Substitutions in a nanobody against a MIP18 family-like protein

The target was a bacterial MIP18 family-like domain-containing protein.

Target sequence: MTTEKQGAGSNPRVLDALRQVVDPELGINIVDLGLVYDSDVRDGLVHVRMTMTTPACPMEELLMEMVHSAILRELPEARSVDVDLVWDPAWNPEMMSPAAKAQLGRT

Starting nanobody sequence: EVQLVESGGGVVQPGGSLRLSCAASGFTFSRSGMYWYRQAAGIERELIAYILSSGTTYYVDSVKGRFTISRDNSENTMYLQMNSLRAEDTGLYYCARAEFDPGTKRYYANLFDHWGQGTLVTVSS

The predicted pose of the binder on its target:
């Protein structure tokens, strides 16, 4: 699969796992939406910083659980997984990959 | 403090069944994803199944169709029903958890700070 890096510290295996996680509002995976700001793997310690397109409280918990579980499926050797929801910088549509923008018919 | 206590292991012949339990305390069980790992002699722990707070399940291919994970949120307990057991299922079985903290907006598991002793499953002919 094609990899697209956003932000510093991206890890290709983590990004592959995260492409399996689809935002339920937009129907697009969270990597292509530009929601993953950072992914780091050191000595089995996995840390992901991500955001949401909107601050929907019920969906944020479920989506983060899906992210955590997808990482464990792809990196079963992980010794800890920490998914951190951040709001700075605020997400905007320019953060989407070209494929995601084309899929939504936007620029 | 977080505690996870595995039980239900034993010696069984191939084709037999066992039911494992993971009794949990010290965290909000109903909001946590729960995980079963196993460790065969000479290899690292491997994930075998999980059940999310929503009830969504996942199984690795080697156990799919034979093992069933479930949870009882009123008893803070996760279960693993193991049927059609094979020699390669022999090992120590551990449970683990992850939890969303709404105050800090983090979904985390420090999978290695709360491993118990595990429960031993031996499948021998």
């Amino acid at each position: 699969m094609t990899t697209e890096k956003q932000g510093a510290g991206s890890n290709p295996r983590v990004l592959d796992a995260l492409r399996q996680v689809v935002d339920p509002e937009l129907g697009i995976n969270i990597v292509d939406l530009g929601l993953v700001y950072d992914s780091d793997v050191r000595d089995g310690l996995v840390h992901v910083r991500m955001t949401m397109t909107t601050p929907a409280c019920p969906m944020e918990e479920l989506l983060m659980e899906m992210v955590h579980s997808a990482i464990l499926r792809e990196l079963p050797e992980a010794r800890s997984v920490d998914v951190d929801l951040v709001w700075d910088p605020a997400w905007n549509p320019e953060m989407m990959s070209p494929a995601a923008k084309a899929q939504l018919g936007r620029t | 403090e977080v505690q996870l206590v595995e039980s239900g292991g034993g010696v069984v012949q191939p084709g037999g069944s066992l039911r494992l339990s993971c009794a949990a305390s010290g965290f909000t069980f109903s909001r946590s994803g729960m995980y079963w790992y196993r460790q065969a002699a000479g290899i690292e722990r491997e994930l075998i199944a999980y059940i999310l707070s929503s009830g969504t399940t996942y199984y690795v291919d080697s156990v799919k169709g034979r093992f069933t994970i479930s949870r009882d949120n009123s008893e803070n307990t996760m279960y693993l029903q193991m049927n059609s057991l094979r020699a390669e299922d022999t090992g120590l079985y551990y449970c683990a958890r992850a939890e969303f903290d709404p105050g800090t907006k983090r979904y985390y598991a420090n999978l290695f700070d709360h491993w118990g002793q595990g429960t031993l499953v031996t499948v021998s002919s």

Every structure and outcome here was predicted by computation, and none was measured in a laboratory.

Step 1 introduced Y58R in the binder's CDR2 and F112L in its CDR3, and predicted affinity fell sharply. The original rings had rested against target R73 and R79, respectively, whereas the variant had no reliable placement. An arginine facing target R73 may have been repelled, but neither substitution was tested alone. The starting design remained the incumbent, the best design so far.

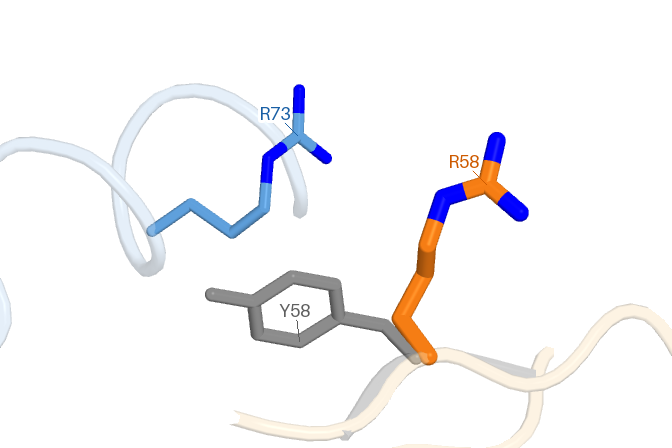
Y58R near target R73, overlaid on the earlier pose, with the old side chain gray, the new one orange and target residues blue. These views use one predicted model apiece and draw its polar contacts as dashes; the description keeps to bonds found in a majority of the models.

Step 2, S53K in CDR2, was strongly disfavored by the calculation. The serine had hydrogen-bonded to target E65 through backbone and side chain. Lysine offered a complementary charge yet gave no dependable pose, which suggests that a short hydroxyl fitted where a long chain could not.

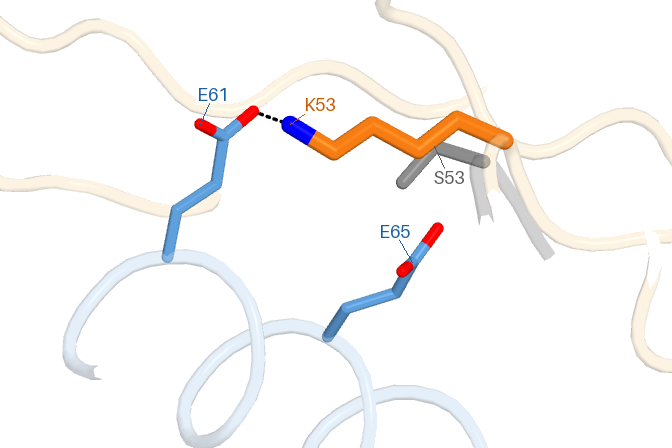
S53K with target E61 and E65.

Step 3 combined S54Y in CDR2 with A109S in CDR3, and the modelled interface improved. Binder S54 had only grazed target E65, while the larger tyrosine lay against L62 and E65. Binder S109 kept the backbone hydrogen bond to target V81, and its hydroxyl added a bond to H68. Elsewhere, binder Y35 lost its hydrogen bond to target S69, and binder F100 its contact with target E60. Either substitution could have supplied the gain, and both were carried forward.

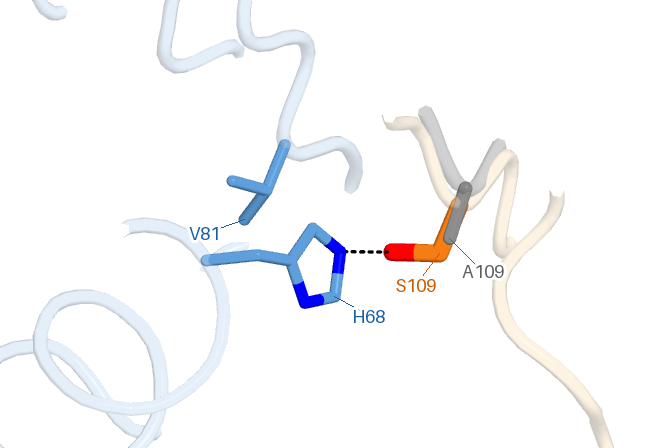
A109S with target H68 and V81.

In step 4, the CDR3 pair F100K and Y107L was predicted to be very harmful. Binder F100 had covered target E61 and M64. Binder Y107 had lain against target M64, E65 and H68, hydrogen-bonding to E65 and the backbone of V83. The variant could not be placed with confidence. Removing the rings around the hydrophobic methionine may have been costly, though the blame could not be divided.

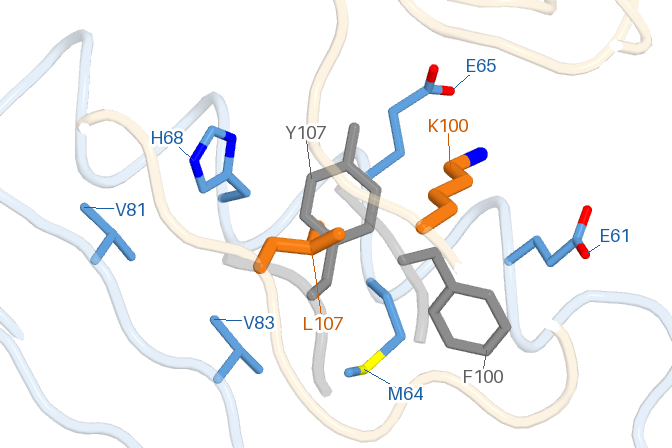
Y107L and F100K with target E61, M64, E65, H68, V81 and V83.

Step 5 made Y107I alone, and predicted affinity rose greatly. Isoleucine gave up the hydrogen bond to target E65 but preserved the packing against M64, E65 and H68 and the backbone bond to V83. Binder Y35 traded packing on target H68 for S69, while binder L47 and Y108 gained contacts with target R73 and S80, respectively. Isoleucine branches near its backbone and favors extended conformations, so it may have suited pairing with the target strand while still filling the space beside the helix. This design became the incumbent.

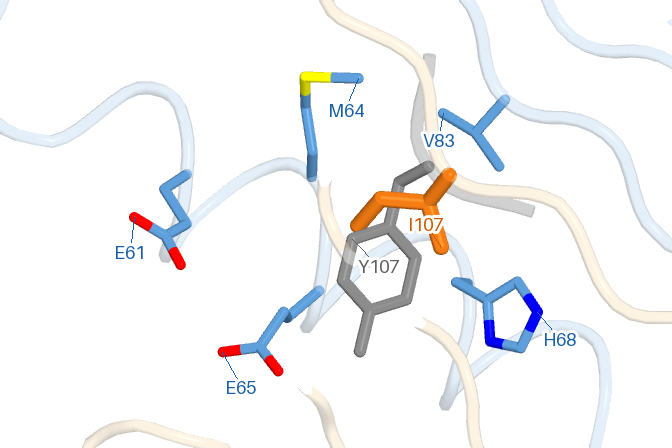
Y107I with target E61, M64, E65, H68 and V83.

With L52K in CDR2 at step 6, the modelled interface deteriorated badly. Leucine had leaned on target E65, and no trustworthy pose emerged with lysine. A glutamate has a nonpolar stem as well as a charged tip, and packing against that stem may have mattered more than matching the charge.

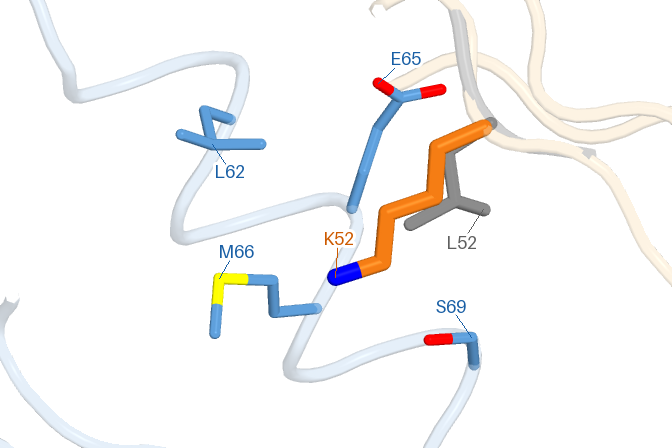
L52K overlaid on the earlier pose, with target L62, E65, M66 and S69.

Step 7 tried R106F in CDR3, which the calculation heavily disfavored. Arginine had formed salt bridges with D82 and D84 on the target strand. Phenylalanine cannot pair with these acids, a plausible reason why the variant found no convincing position.

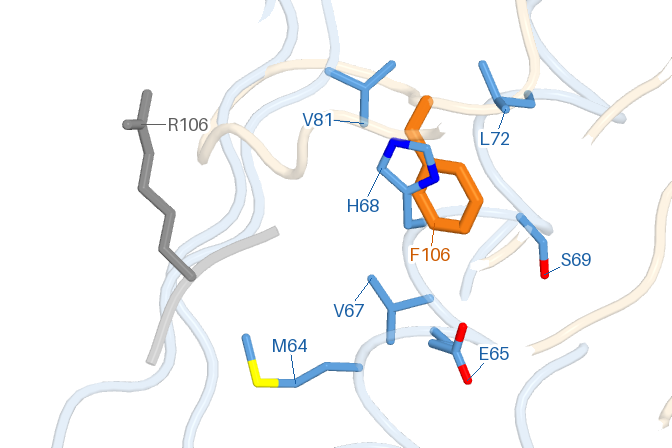
R106F overlaid on the earlier pose, with target residues including M64, H68, L72 and V81.

Step 8 brought F100H, and predicted affinity fell steeply. Phenylalanine had touched target E61 and M64, but histidine reached only E61. Binder L47 and K105 also lost packing against target L72 and E60, respectively, although binder Y35 regained it against target H68. The smaller, more polar ring was probably a poor cover for the methionine.

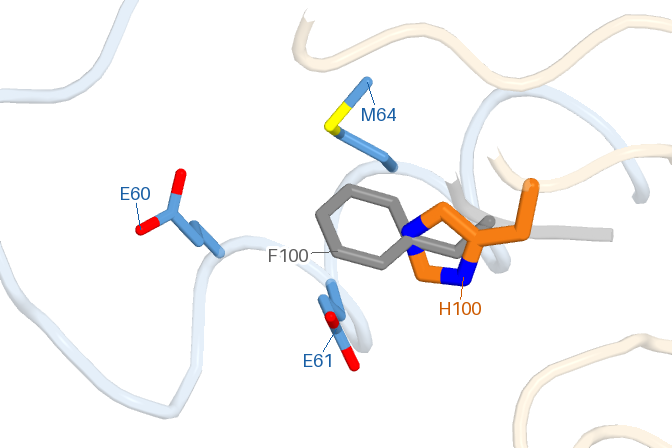
F100H with target E60, E61 and M64.

Step 9 paired Y54A with the reversion I107Y, and the modelled interface deteriorated. Alanine lost the contact with target L62, while binder Y107 restored the hydrogen bond to target E65. Binder Y35 shifted its packing from target S69 to H68, and binder L47 and K105 no longer packed against target R73 and E60. Given step 5, the reversion could explain the decline, leaving the effect of Y54A uncertain.

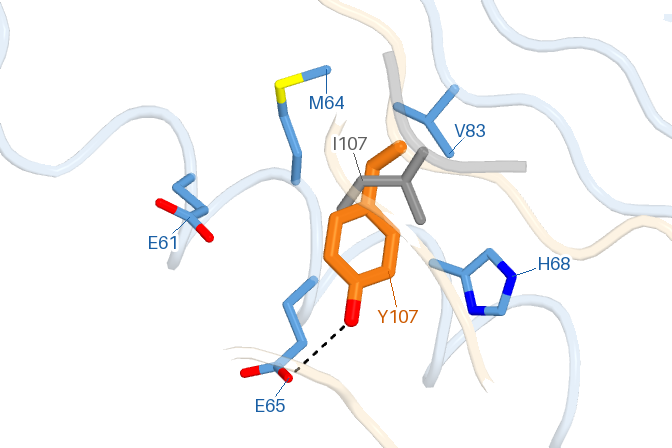
I107Y with target E61, M64, E65, H68 and V83.

Step 10, G33V in CDR1, was predicted to be helpful. Glycine's backbone hydrogen bond to target E65 gave way to valine packing against the same residue. Binder R31, Y35 and I107 gained packing against target E61, H68 and V83, respectively. A snugger fit seemingly outweighed the loss of binder L47's contact with target R73 and of binder R106's salt bridge to target D84. The substitution joined the incumbent.

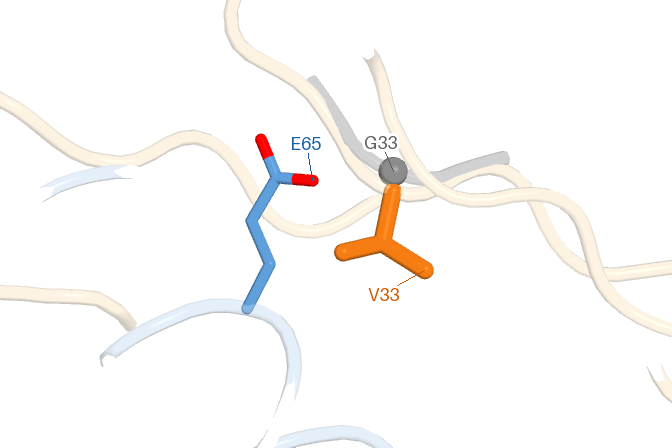
G33V with target E65.

At step 11, R106V made predicted affinity fall far below the incumbent's. The arginine had still bridged to target D82, and the valine variant lacked a reliable pose. With both an aromatic and a branched hydrophobic residue disfavored here, the positive charge looked important.

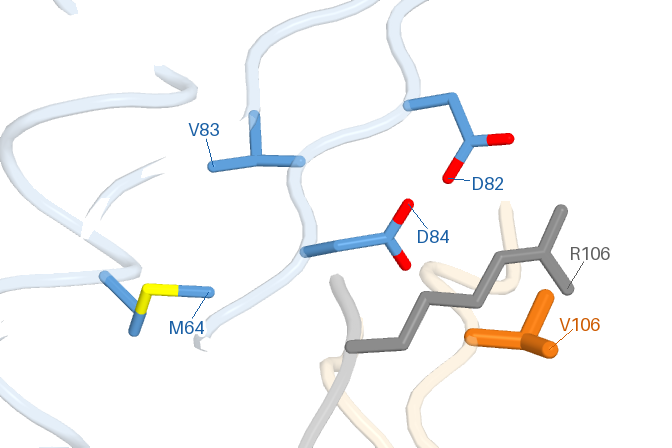
R106V overlaid on the earlier pose, with target M64, D82, V83 and D84.

Step 12 joined L52N with I107V and was strongly disfavored. Binder L52 had contacted target E65, and binder I107 had nestled among target M64, E65, H68 and V83. Neither replacement held a consistent contact, so the backbone bond to target V83 went too, and binder L111 parted from target L72. Both substitutions removed nonpolar surface, and either could have been responsible.

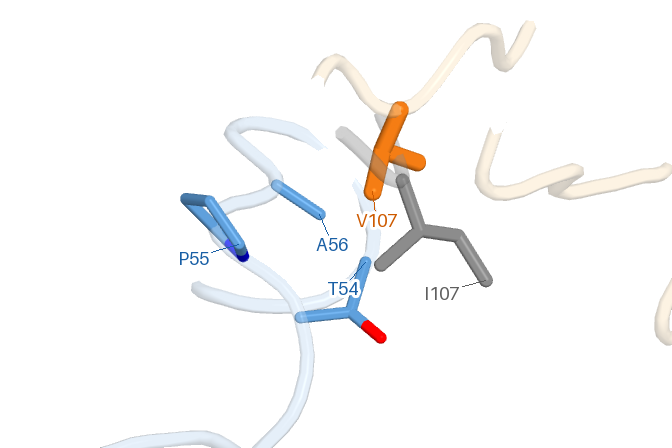
I107V with target T54, P55 and A56, the old binder overlaid on the new pose.

Step 13 introduced Y54W and S109F, and the modelled interface deteriorated severely. Tryptophan kept the contact with target L62 and added E65. Binder F109 retained the backbone bond to target V81 but exchanged the hydrogen bond to H68 for packing against H68 and L72. Meanwhile, binder Y35 and A98 lost their packing on target H68, and binder Y50 on target R73. The larger rings may have crowded out their neighbors, though their separate effects were unknown.

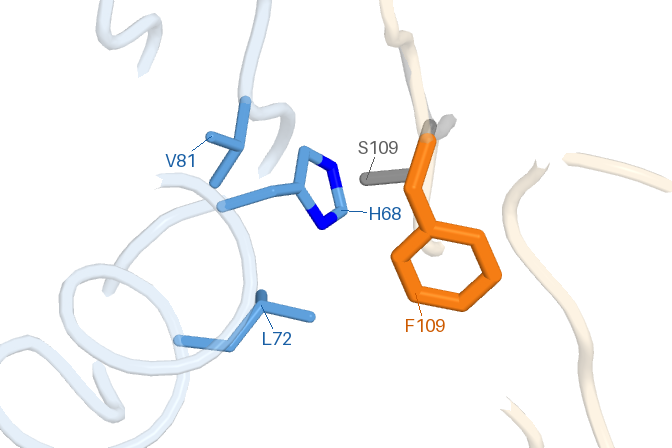
S109F with target H68, L72 and V81.

In step 14, F100Y was predicted to be harmless, with no clear gain. Like phenylalanine in the incumbent, tyrosine lay against target E60, E61 and M64, and it added a hydrogen bond to E60. That bond may only have repaid the cost of displacing water. The incumbent kept F100.

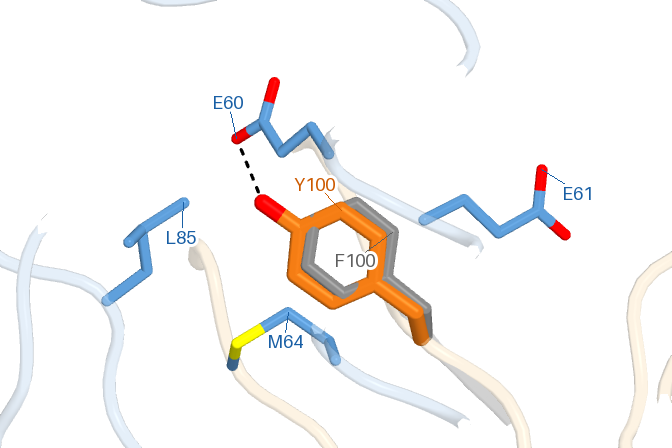
F100Y with target E60, E61, M64 and L85.

Step 15 repeated F100Y alongside N110D in CDR3, and predicted affinity held about level. Tyrosine made the same contacts as before, and binder residue 110 only brushed target R79 and S80 in either form. The new negative charge was apparently too peripheral to profit from the arginine. Neither substitution was retained.

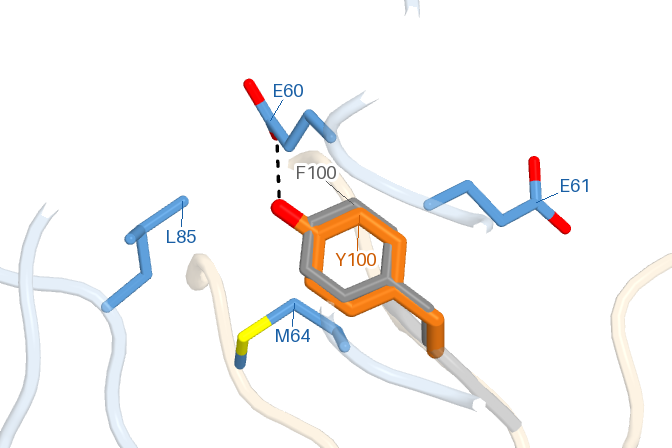
F100Y in the paired variant, with target E60, E61, M64 and L85.

Step 16, K105R in CDR3, left the modelled interface about as favorable as before. Arginine preserved the packing and backbone bond with target L85, gave up lysine's packing and salt bridge with target E60, and reached target W87. The exchange appeared to balance, and the incumbent stood.

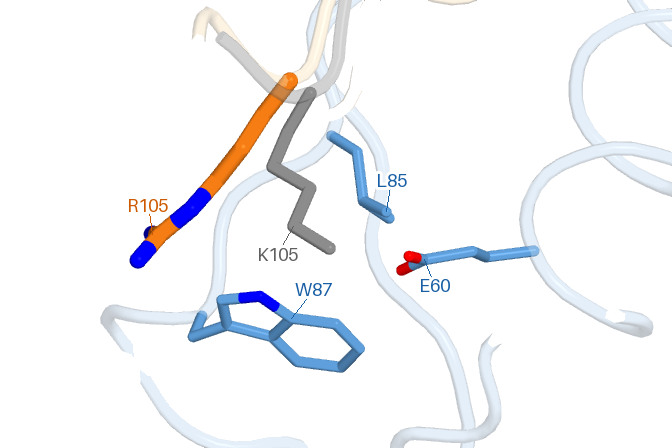
K105R with target E60, L85 and W87.

The best design overall was the incumbent from step 10, which carried G33V, S54Y, Y107I and A109S and was strongly favored by the calculation over the start.

Final nanobody sequence: EVQLVESGGGVVQPGGSLRLSCAASGFTFSRSVMYWYRQAAGIERELIAYILSYGTTYYVDSVKGRFTISRDNSENTMYLQMNSLRAEDTGLYYCARAEFDPGTKRIYSNLFDHWGQGTLVTVSS

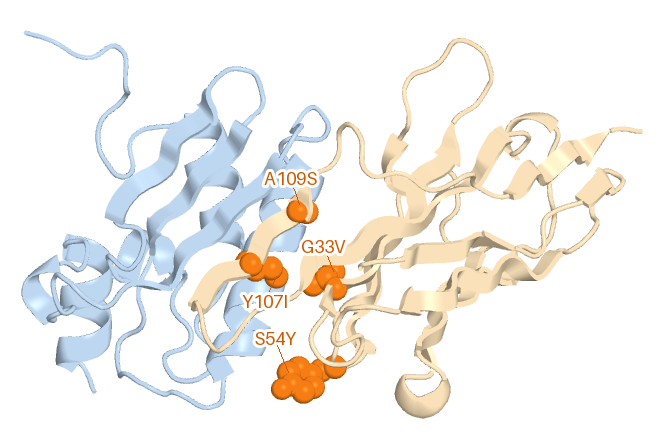
The whole final complex, with the target pale blue, the binder pale orange and the side chains that differ from the start as orange spheres.

The predictions favored a binder whose CDR3 ran along the target strand and adjoining loop, with binder positions 105, 107, 109 and 111 making backbone hydrogen bonds to target L85, V83, V81 and R79. Within that CDR3, they preferred isoleucine to tyrosine at 107, arginine at 106 facing target D82, and phenylalanine or tyrosine at 100 over target M64. Binder position 105 accepted lysine or arginine, and 110 tolerated aspartate.

Against the target helix, the calculation favored binder V33, L52 and S53, which surrounded target E65 with compact nonpolar groups and a small hydrogen-bonding one. Binder Y54 on target L62 and binder S109 on target H68 were favored as a pair. Binder tyrosines 35, 50 and 58 covered the helix from target H68 to R73.

The predictions argued against lysine at binder positions 52 and 53 despite the nearby acid, hydrophobic replacements at 106, and histidine at 100. On the weaker evidence of paired substitutions, they also discouraged removing the rings at 58 and 112, shrinking 52 and 107, and enlarging 54 and 109. Overall, close packing around the helix and intact pairing with the strand seemed to do more for predicted affinity than extra charges or side-chain hydrogen bonds.